Biochemist: The target is a bacterial winged helix-turn-helix transcriptional regulator: MDVVRVYKCLCDVQRLRILNLLREGPLCVCHLMEILEADQVKMSKQLQYMKKLGMLEVERVAQWRIYRIATPTNPLVEENLRCLQDCGPEDLRFAEDLRKRKEVLARSDEGVVSACCASCSE

The starting binder is a nanobody: QVQLVESGGGLVQPGGSLRLSCAASGFTFSLYPMTWVRQAPGKGPEWIATIYYNGSAYYADSTKGRFTISRDNAKNTLYLQMTSLKPEDTALYYCARNDGVYYKDTDFDYRGPGTQVTVSS

With residues numbered sequentially along each chain, how does it sit?

Structural biologist: Every structure and binding effect here is a model's prediction, with no experiment behind it. In the binder's CDR2, Tyr53 lies across target residues Arg23 to Pro26, Arg68 and Ile69, and hydrogen-bonds to the target backbone at Leu22 and Ile69. CDR1 rests against target Glu24 and Pro26, while CDR3 reaches the helical surface bearing target Gln85, Asp86 and Lys102.

Biochemist: Each round's swaps are made in the binder and judged against the baseline, the best design so far. What does p.Leu31Ile in CDR1 do?

Structural biologist: The modelled interaction gets stronger, and Ile31 joins the baseline. Both side chains lean on target Pro26, in a loop. Isoleucine's branching may fit that ring better, but the contacts show no clear cause.

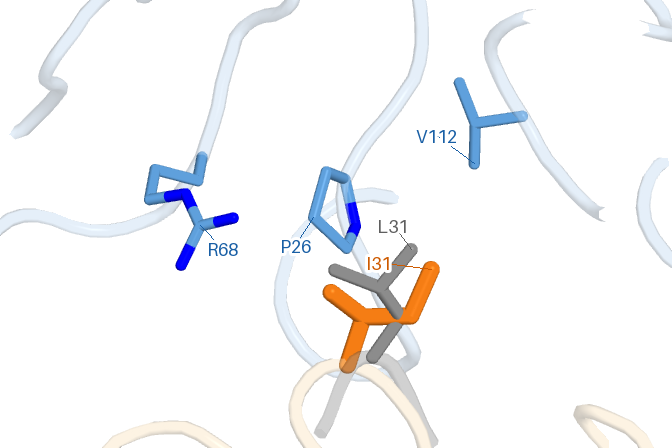
The p.Leu31Ile swap, old side chain in gray and new in orange, with target Pro26, Arg68 and Val112 in blue. The close-ups each come from a single predicted structure, whose polar contacts are dashed; the discussion ignores those that don't recur across predictions.

Biochemist: And p.Asp99Asn in CDR3?

Structural biologist: It makes the predicted interaction far weaker, so Asp99 stays. The aspartate lay against target Lys102, and with asparagine the binder cannot be placed reliably. Losing a negative charge beside that lysine is a plausible reason.

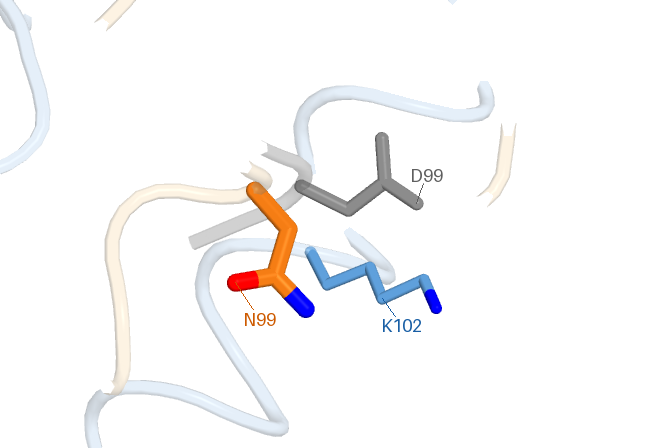
The p.Asp99Asn variant laid onto the earlier pose, beside target Lys102.

Biochemist: What about p.Tyr53Gln in CDR2 with p.Asp99Gly in CDR3?

Structural biologist: The modelled interaction weakens greatly, and neither is kept. Binder Tyr53 covered target Leu22 to Pro26, Arg68 and Ile69, and binder Asp99 met target Lys102. Without the ring and the charge, no dependable pose emerges, though either loss could be responsible.

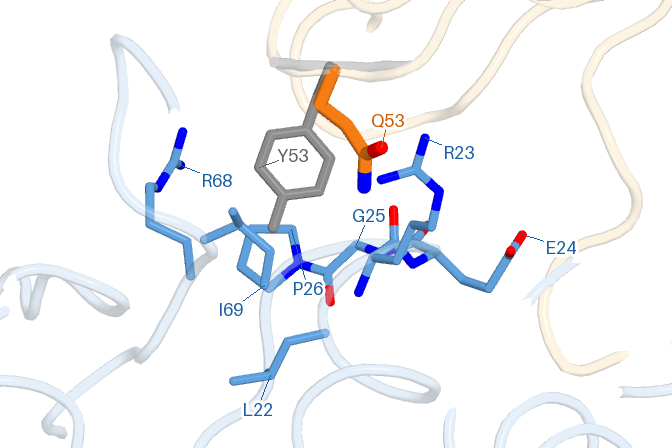
The p.Tyr53Gln swap overlaid on the earlier pose, with target Leu22 to Pro26, Arg68 and Ile69.

Biochemist: Suppose p.Tyr53Gln comes with p.Gly100Asn in CDR3?

Structural biologist: Again the computed interaction is much weaker, and the baseline stands. Binder Gly100 only grazed target Glu24, Leu98 and Arg101. This variant adds a side chain there while removing Tyr53's broad ring, and its placement is too uncertain to describe new contacts.

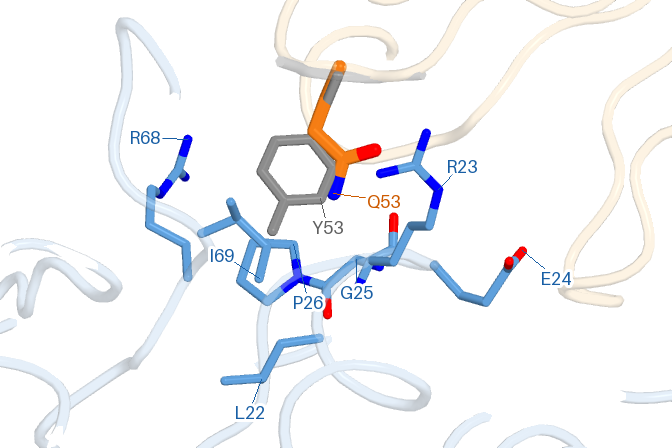
This variant's p.Tyr53Gln, superposed on the earlier pose near target Leu22 to Pro26, Arg68 and Ile69.

Biochemist: How does p.Pro33Asn in CDR1 fare?

Structural biologist: The modelled interaction becomes far stronger, making this the baseline. Proline simply rested against target Glu24. Asparagine hydrogen-bonds to that glutamate and to the backbone of target Arg23, and binder Asn54 also gains a hydrogen bond to the arginine. An amide can donate hydrogen bonds where proline cannot, which probably suits this polar helix end.

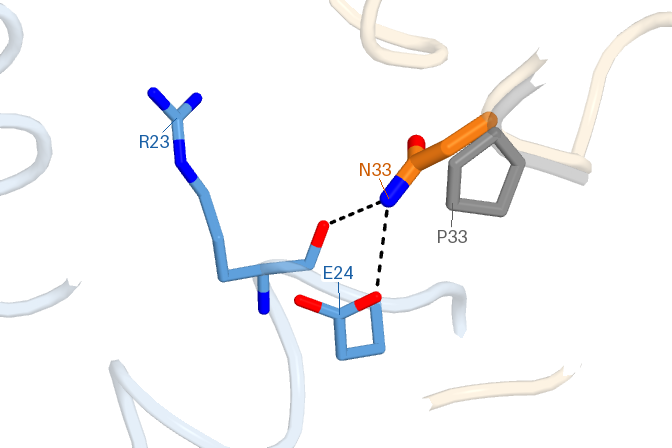
The p.Pro33Asn swap beside target Arg23 and Glu24.

Biochemist: What follows from p.Tyr52Leu in CDR2?

Structural biologist: A weaker predicted interaction, so the swap is set aside. Leucine still contacts target Arg23 but lacks tyrosine's hydrogen bond to target Gln85. Binder Asn54 loses its bonds to target Arg23 and Glu78, and binder Tyr58 its bond to that arginine. A salt bridge gained between binder Lys104 and target Asp86 apparently does not compensate.

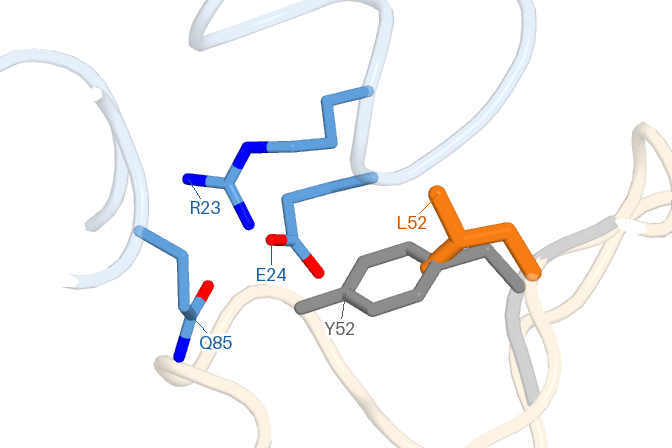
The p.Tyr52Leu swap with target Arg23, Glu24 and Gln85.

Biochemist: And p.Tyr53Asp together with p.Gly100Val?

Structural biologist: The pair leaves the modelled interaction far weaker and is dropped. No trustworthy arrangement is found. Aspartate puts a short, charged group where the CDR2 ring spanned the target, and valine adds bulk where CDR3 skimmed it, so either could hurt.

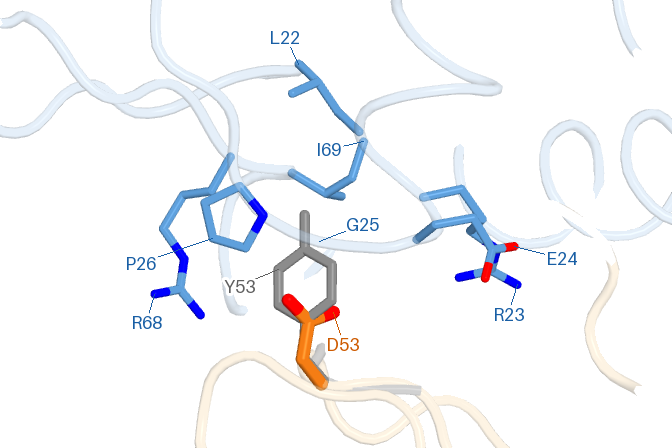
The p.Tyr53Asp swap laid onto the earlier pose, with target Leu22 to Pro26, Arg68 and Ile69.

Biochemist: What of p.Ser30Thr in CDR1 with p.Gly100Ala in CDR3?

Structural biologist: The computed interaction weakens sharply, and the baseline holds. Threonine, like serine, only brushes target Arg68, and alanine keeps just a faint contact with target Glu24. Binder Tyr53 loses contact with that glutamate, and hydrogen bonds from binder Asn54 to target Arg23 and binder Tyr58 to target Glu78 disappear, although binder Asp99 gains a salt bridge to target Lys102. Added bulk may shift the interface, but neither swap is isolated.

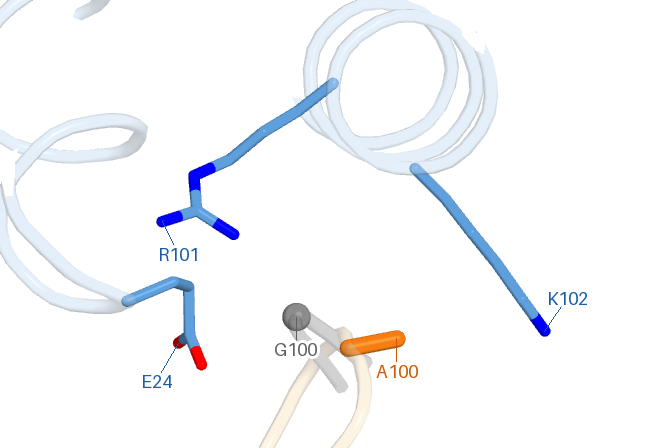
The p.Gly100Ala swap near target Glu24, Arg101 and Lys102.

Biochemist: Next comes p.Asn33Pro in CDR1 with p.Val101Ile in CDR3. What happens?

Structural biologist: The modelled interaction is much weaker, so the pair is not adopted. Proline still meets target Glu24 but forfeits asparagine's hydrogen bonds, and binder Asn54 loses its bond to target Arg23. Binder position 101 merely trades a glancing contact with target Glu24 for one with target Lys102. Undoing the earlier gain at 33 is the likelier cause.

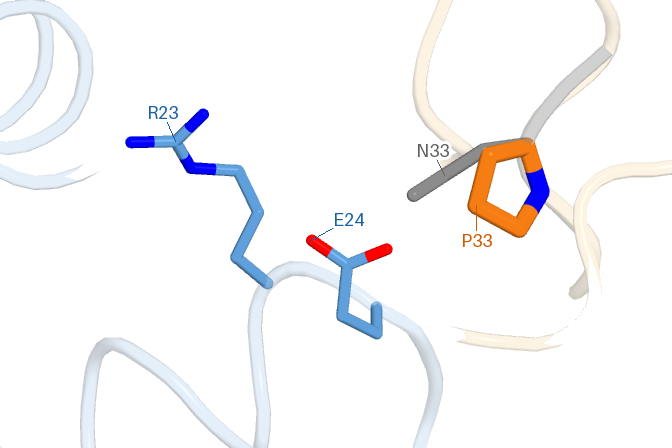
The p.Asn33Pro swap beside target Arg23 and Glu24.

Biochemist: And p.Asn33Ala alone?

Structural biologist: That also gives a far weaker predicted interaction, and Asn33 remains. Alanine hardly reaches target Glu24, and the amide's hydrogen bonds vanish. So do those from binder Asn54 to target Arg23 and Glu78, and from binder Tyr58 to the arginine. I infer that Asn33 helps hold neighbouring contacts in register.

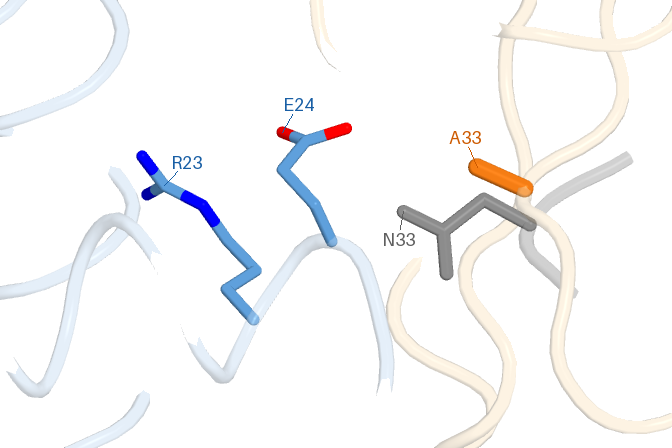
The p.Asn33Ala swap with target Arg23 and Glu24.

Biochemist: What does p.Gly100Asn do by itself?

Structural biologist: It weakens the modelled interaction drastically, so glycine stays. Glycine's light contacts with target Glu24, Leu98 and Arg101 give way to an unresolved placement. There may be no room for a side chain, or CDR3 may need a backbone shape that favors glycine.

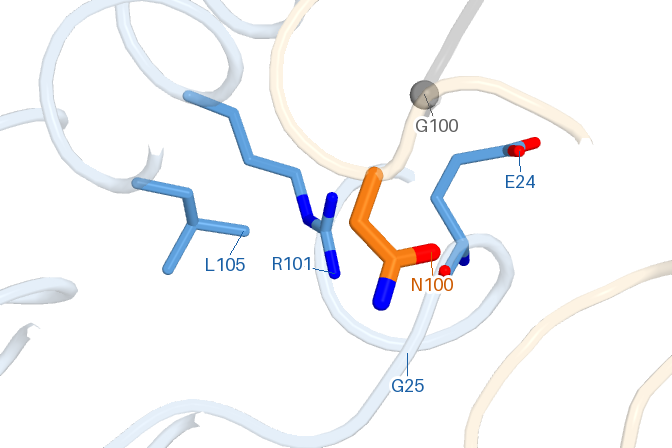
The p.Gly100Asn variant overlaid on the earlier pose, with target Glu24, Gly25, Arg101 and Leu105.

Biochemist: How about p.Asn54Phe in CDR2?

Structural biologist: The computed interaction strengthens, and Phe54 enters the baseline. Asparagine hydrogen-bonded to target Arg23, Thr73 and Glu78, whereas phenylalanine nestles against target Arg23, Ile69 and Leu81. Binder Tyr58 also loses its bonds to target Arg23 and Glu78. Covering that partly hydrophobic patch seems to outweigh the polar losses.

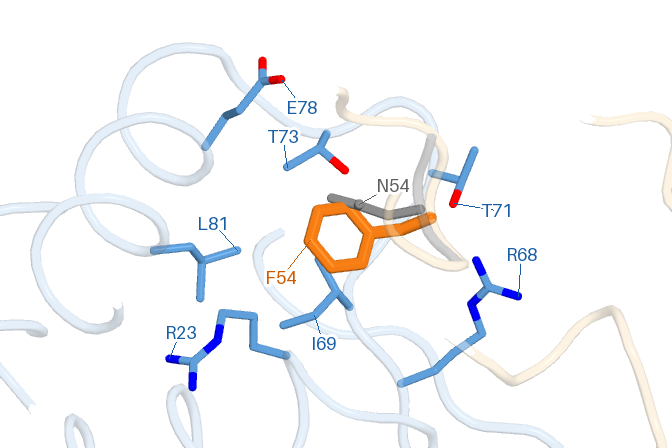
The p.Asn54Phe swap among target Arg23, Ile69, Thr73, Glu78 and Leu81.

Biochemist: What comes of p.Tyr52Leu combined with p.Val101Ile?

Structural biologist: A stronger modelled interaction, and both are carried forward. Leucine keeps the contact with target Arg23, and in this baseline tyrosine has no hydrogen bond to lose. Valine scarcely met target Glu24 and Gln85, but isoleucine settles against target Leu98 and Lys102, and binder Asp99 gains a salt bridge to that lysine. Extra nonpolar contact may help, though credit cannot be divided. Both swaps appeared in losing rounds, so context seems to matter.

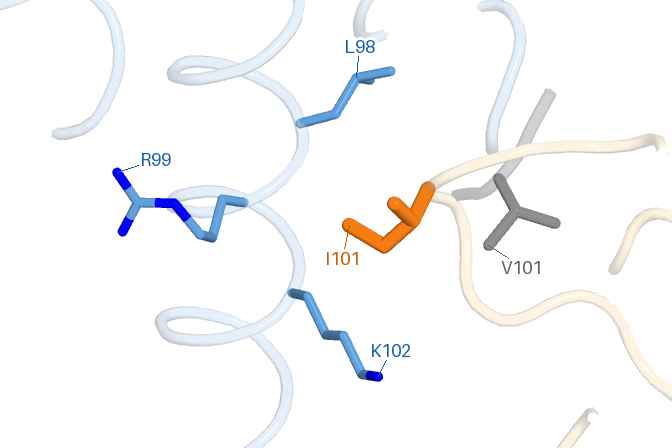
The p.Val101Ile swap near target Leu98, Arg99 and Lys102.

Biochemist: And p.Asp99Tyr in CDR3?

Structural biologist: The predicted interaction gets weaker, and Asp99 is retained. Tyrosine still lies against target Lys102 but cannot form the salt bridge. Binder Ile101 leaves target Leu98 and Lys102 and makes a backbone hydrogen bond to target Gln85, which binder Tyr102 now contacts too. As with asparagine, the missing charge probably matters.

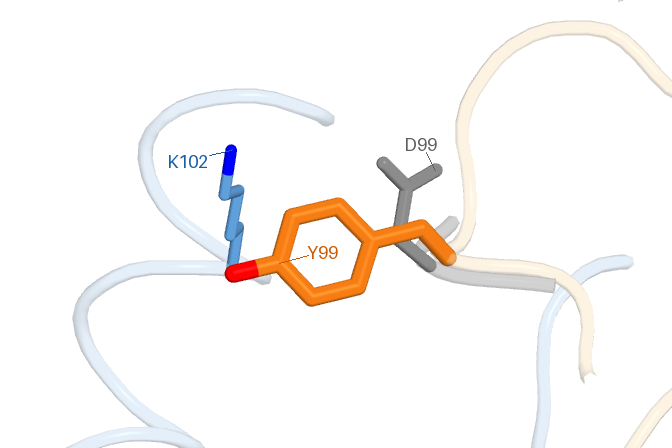
The p.Asp99Tyr swap beside target Lys102.

Biochemist: What about p.Tyr53Leu with p.Tyr58Trp, both in CDR2?

Structural biologist: Together they make the modelled interaction far weaker, and neither is kept. Binder Tyr53 bonded to the target backbone, while binder Tyr58 lay against target Arg82 and bonded to target Gln85. The variant has no reliable placement. Leucine's lack of a ring and hydroxyl is a likely problem, but tryptophan's bulk could contribute.

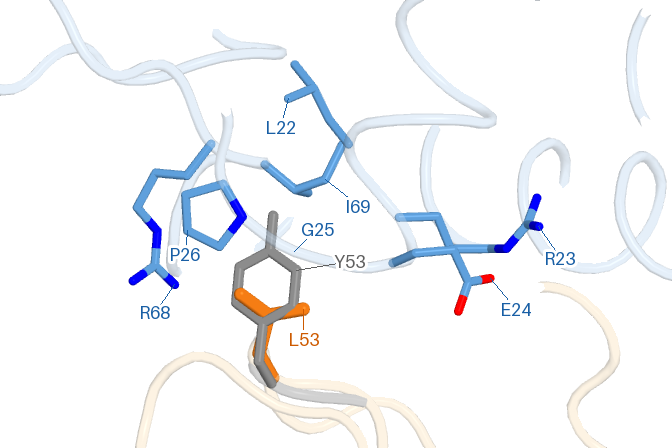
The p.Tyr53Leu swap superposed on the earlier pose, with target Leu22 to Pro26, Arg68 and Ile69.

Biochemist: And p.Ile31Leu with p.Asn33Ala, both in CDR1?

Structural biologist: The computed interaction is much weaker, leaving the baseline unchanged. Leucine keeps target Pro26 and adds target Val112, but alanine replaces asparagine's hydrogen bonds with no lasting contact. Binder Asp99 loses its salt bridge to target Lys102, and binder Ile101 its contact there. Alanine alone was very costly earlier, making it the main suspect.

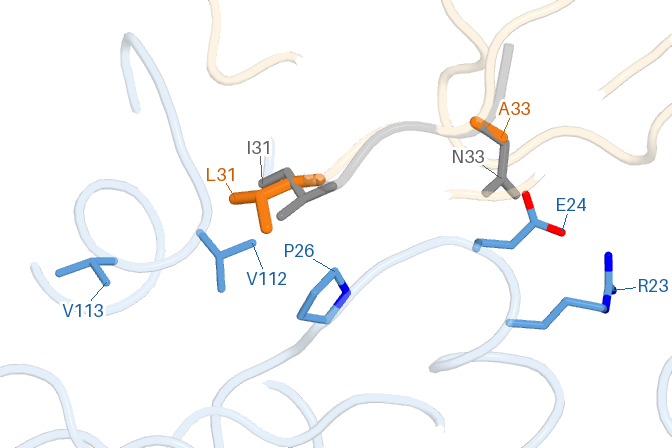
The p.Ile31Leu and p.Asn33Ala swaps with target Arg23, Glu24, Pro26, Val112 and Val113.

Biochemist: How does p.Tyr58Arg in CDR2 fare?

Structural biologist: The modelled interaction is about the same, so Tyr58 stays. Arginine preserves the contact with target Arg82 and the hydrogen bond to target Gln85, adding a salt bridge to target Glu78. Repulsion from that target arginine may cancel the gain, as may the contacts that binder Phe54 and Ser56 lose with target Thr73 and Glu78, respectively.

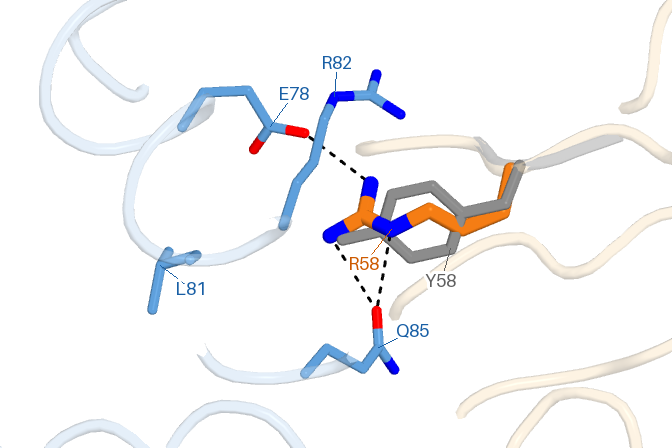
The p.Tyr58Arg swap among target Glu78, Leu81, Arg82 and Gln85.

Biochemist: What of p.Ile31Tyr in CDR1 with p.Phe54His in CDR2?

Structural biologist: The predicted interaction holds roughly steady, and the baseline is kept. Tyrosine retains target Pro26 and reaches target Ile66. Histidine stays against target Ile69 and Thr73, hydrogen-bonding to the threonine, but gives up target Arg23 and Leu81. Binder Tyr58 replaces binder Ser56 in bonding to target Glu78. The swaps could each be neutral or could offset one another.

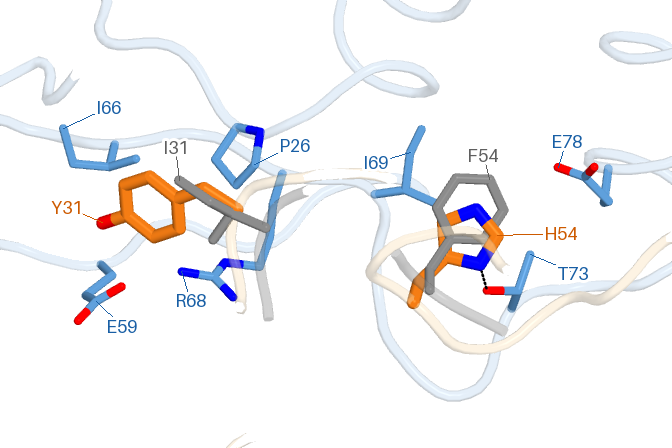
The p.Phe54His and p.Ile31Tyr swaps with target Pro26, Ile66, Ile69, Thr73 and Glu78.

Biochemist: Which design is best overall?

Structural biologist: The one carrying p.Leu31Ile, p.Pro33Asn, p.Tyr52Leu, p.Asn54Phe and p.Val101Ile. Its modelled interaction is far stronger than the starting design's, and its interface is predicted with confidence.

Its sequence is: QVQLVESGGGLVQPGGSLRLSCAASGFTFSIYNMTWVRQAPGKGPEWIATILYFGSAYYADSTKGRFTISRDNAKNTLYLQMTSLKPEDTALYYCARNDGIYYKDTDFDYRGPGTQVTVSS

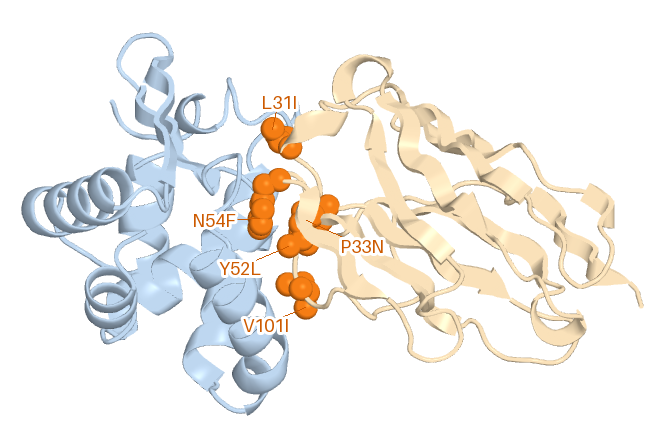
The whole final complex, target in pale blue and binder in pale orange, with side chains that differ from the start as orange spheres.

Biochemist: So what does this target want from a binder?

Structural biologist: The predictions favor an interface built around binder Tyr53, spread over the target's Leu22 to Pro26 stretch and the strand at Arg68 and Ile69, although it is only ever replaced alongside another swap. Beside it, they favor a hydrogen-bonding amide, binder Asn33, for target Glu24 and the Arg23 backbone.

Around that core they favor nonpolar side chains: binder Ile31 on target Pro26, binder Phe54 on target Ile69 and Leu81, and, as a pair, binder Leu52 on target Arg23 with binder Ile101 on target Leu98 and Lys102. Binder Asp99 supplies a negative charge for that lysine, while binder Ser56, Tyr58 and Tyr103 hydrogen-bond to target Glu78, Gln85 and Asp86, respectively.

In the binder, position 58 tolerates arginine, and 31 and 54 accept tyrosine and histidine together. The predictions argue against proline or alanine at 33, removing the charge at 99, replacing the tyrosine at 53, or adding a side chain at Gly100, however little that glycine appears to touch.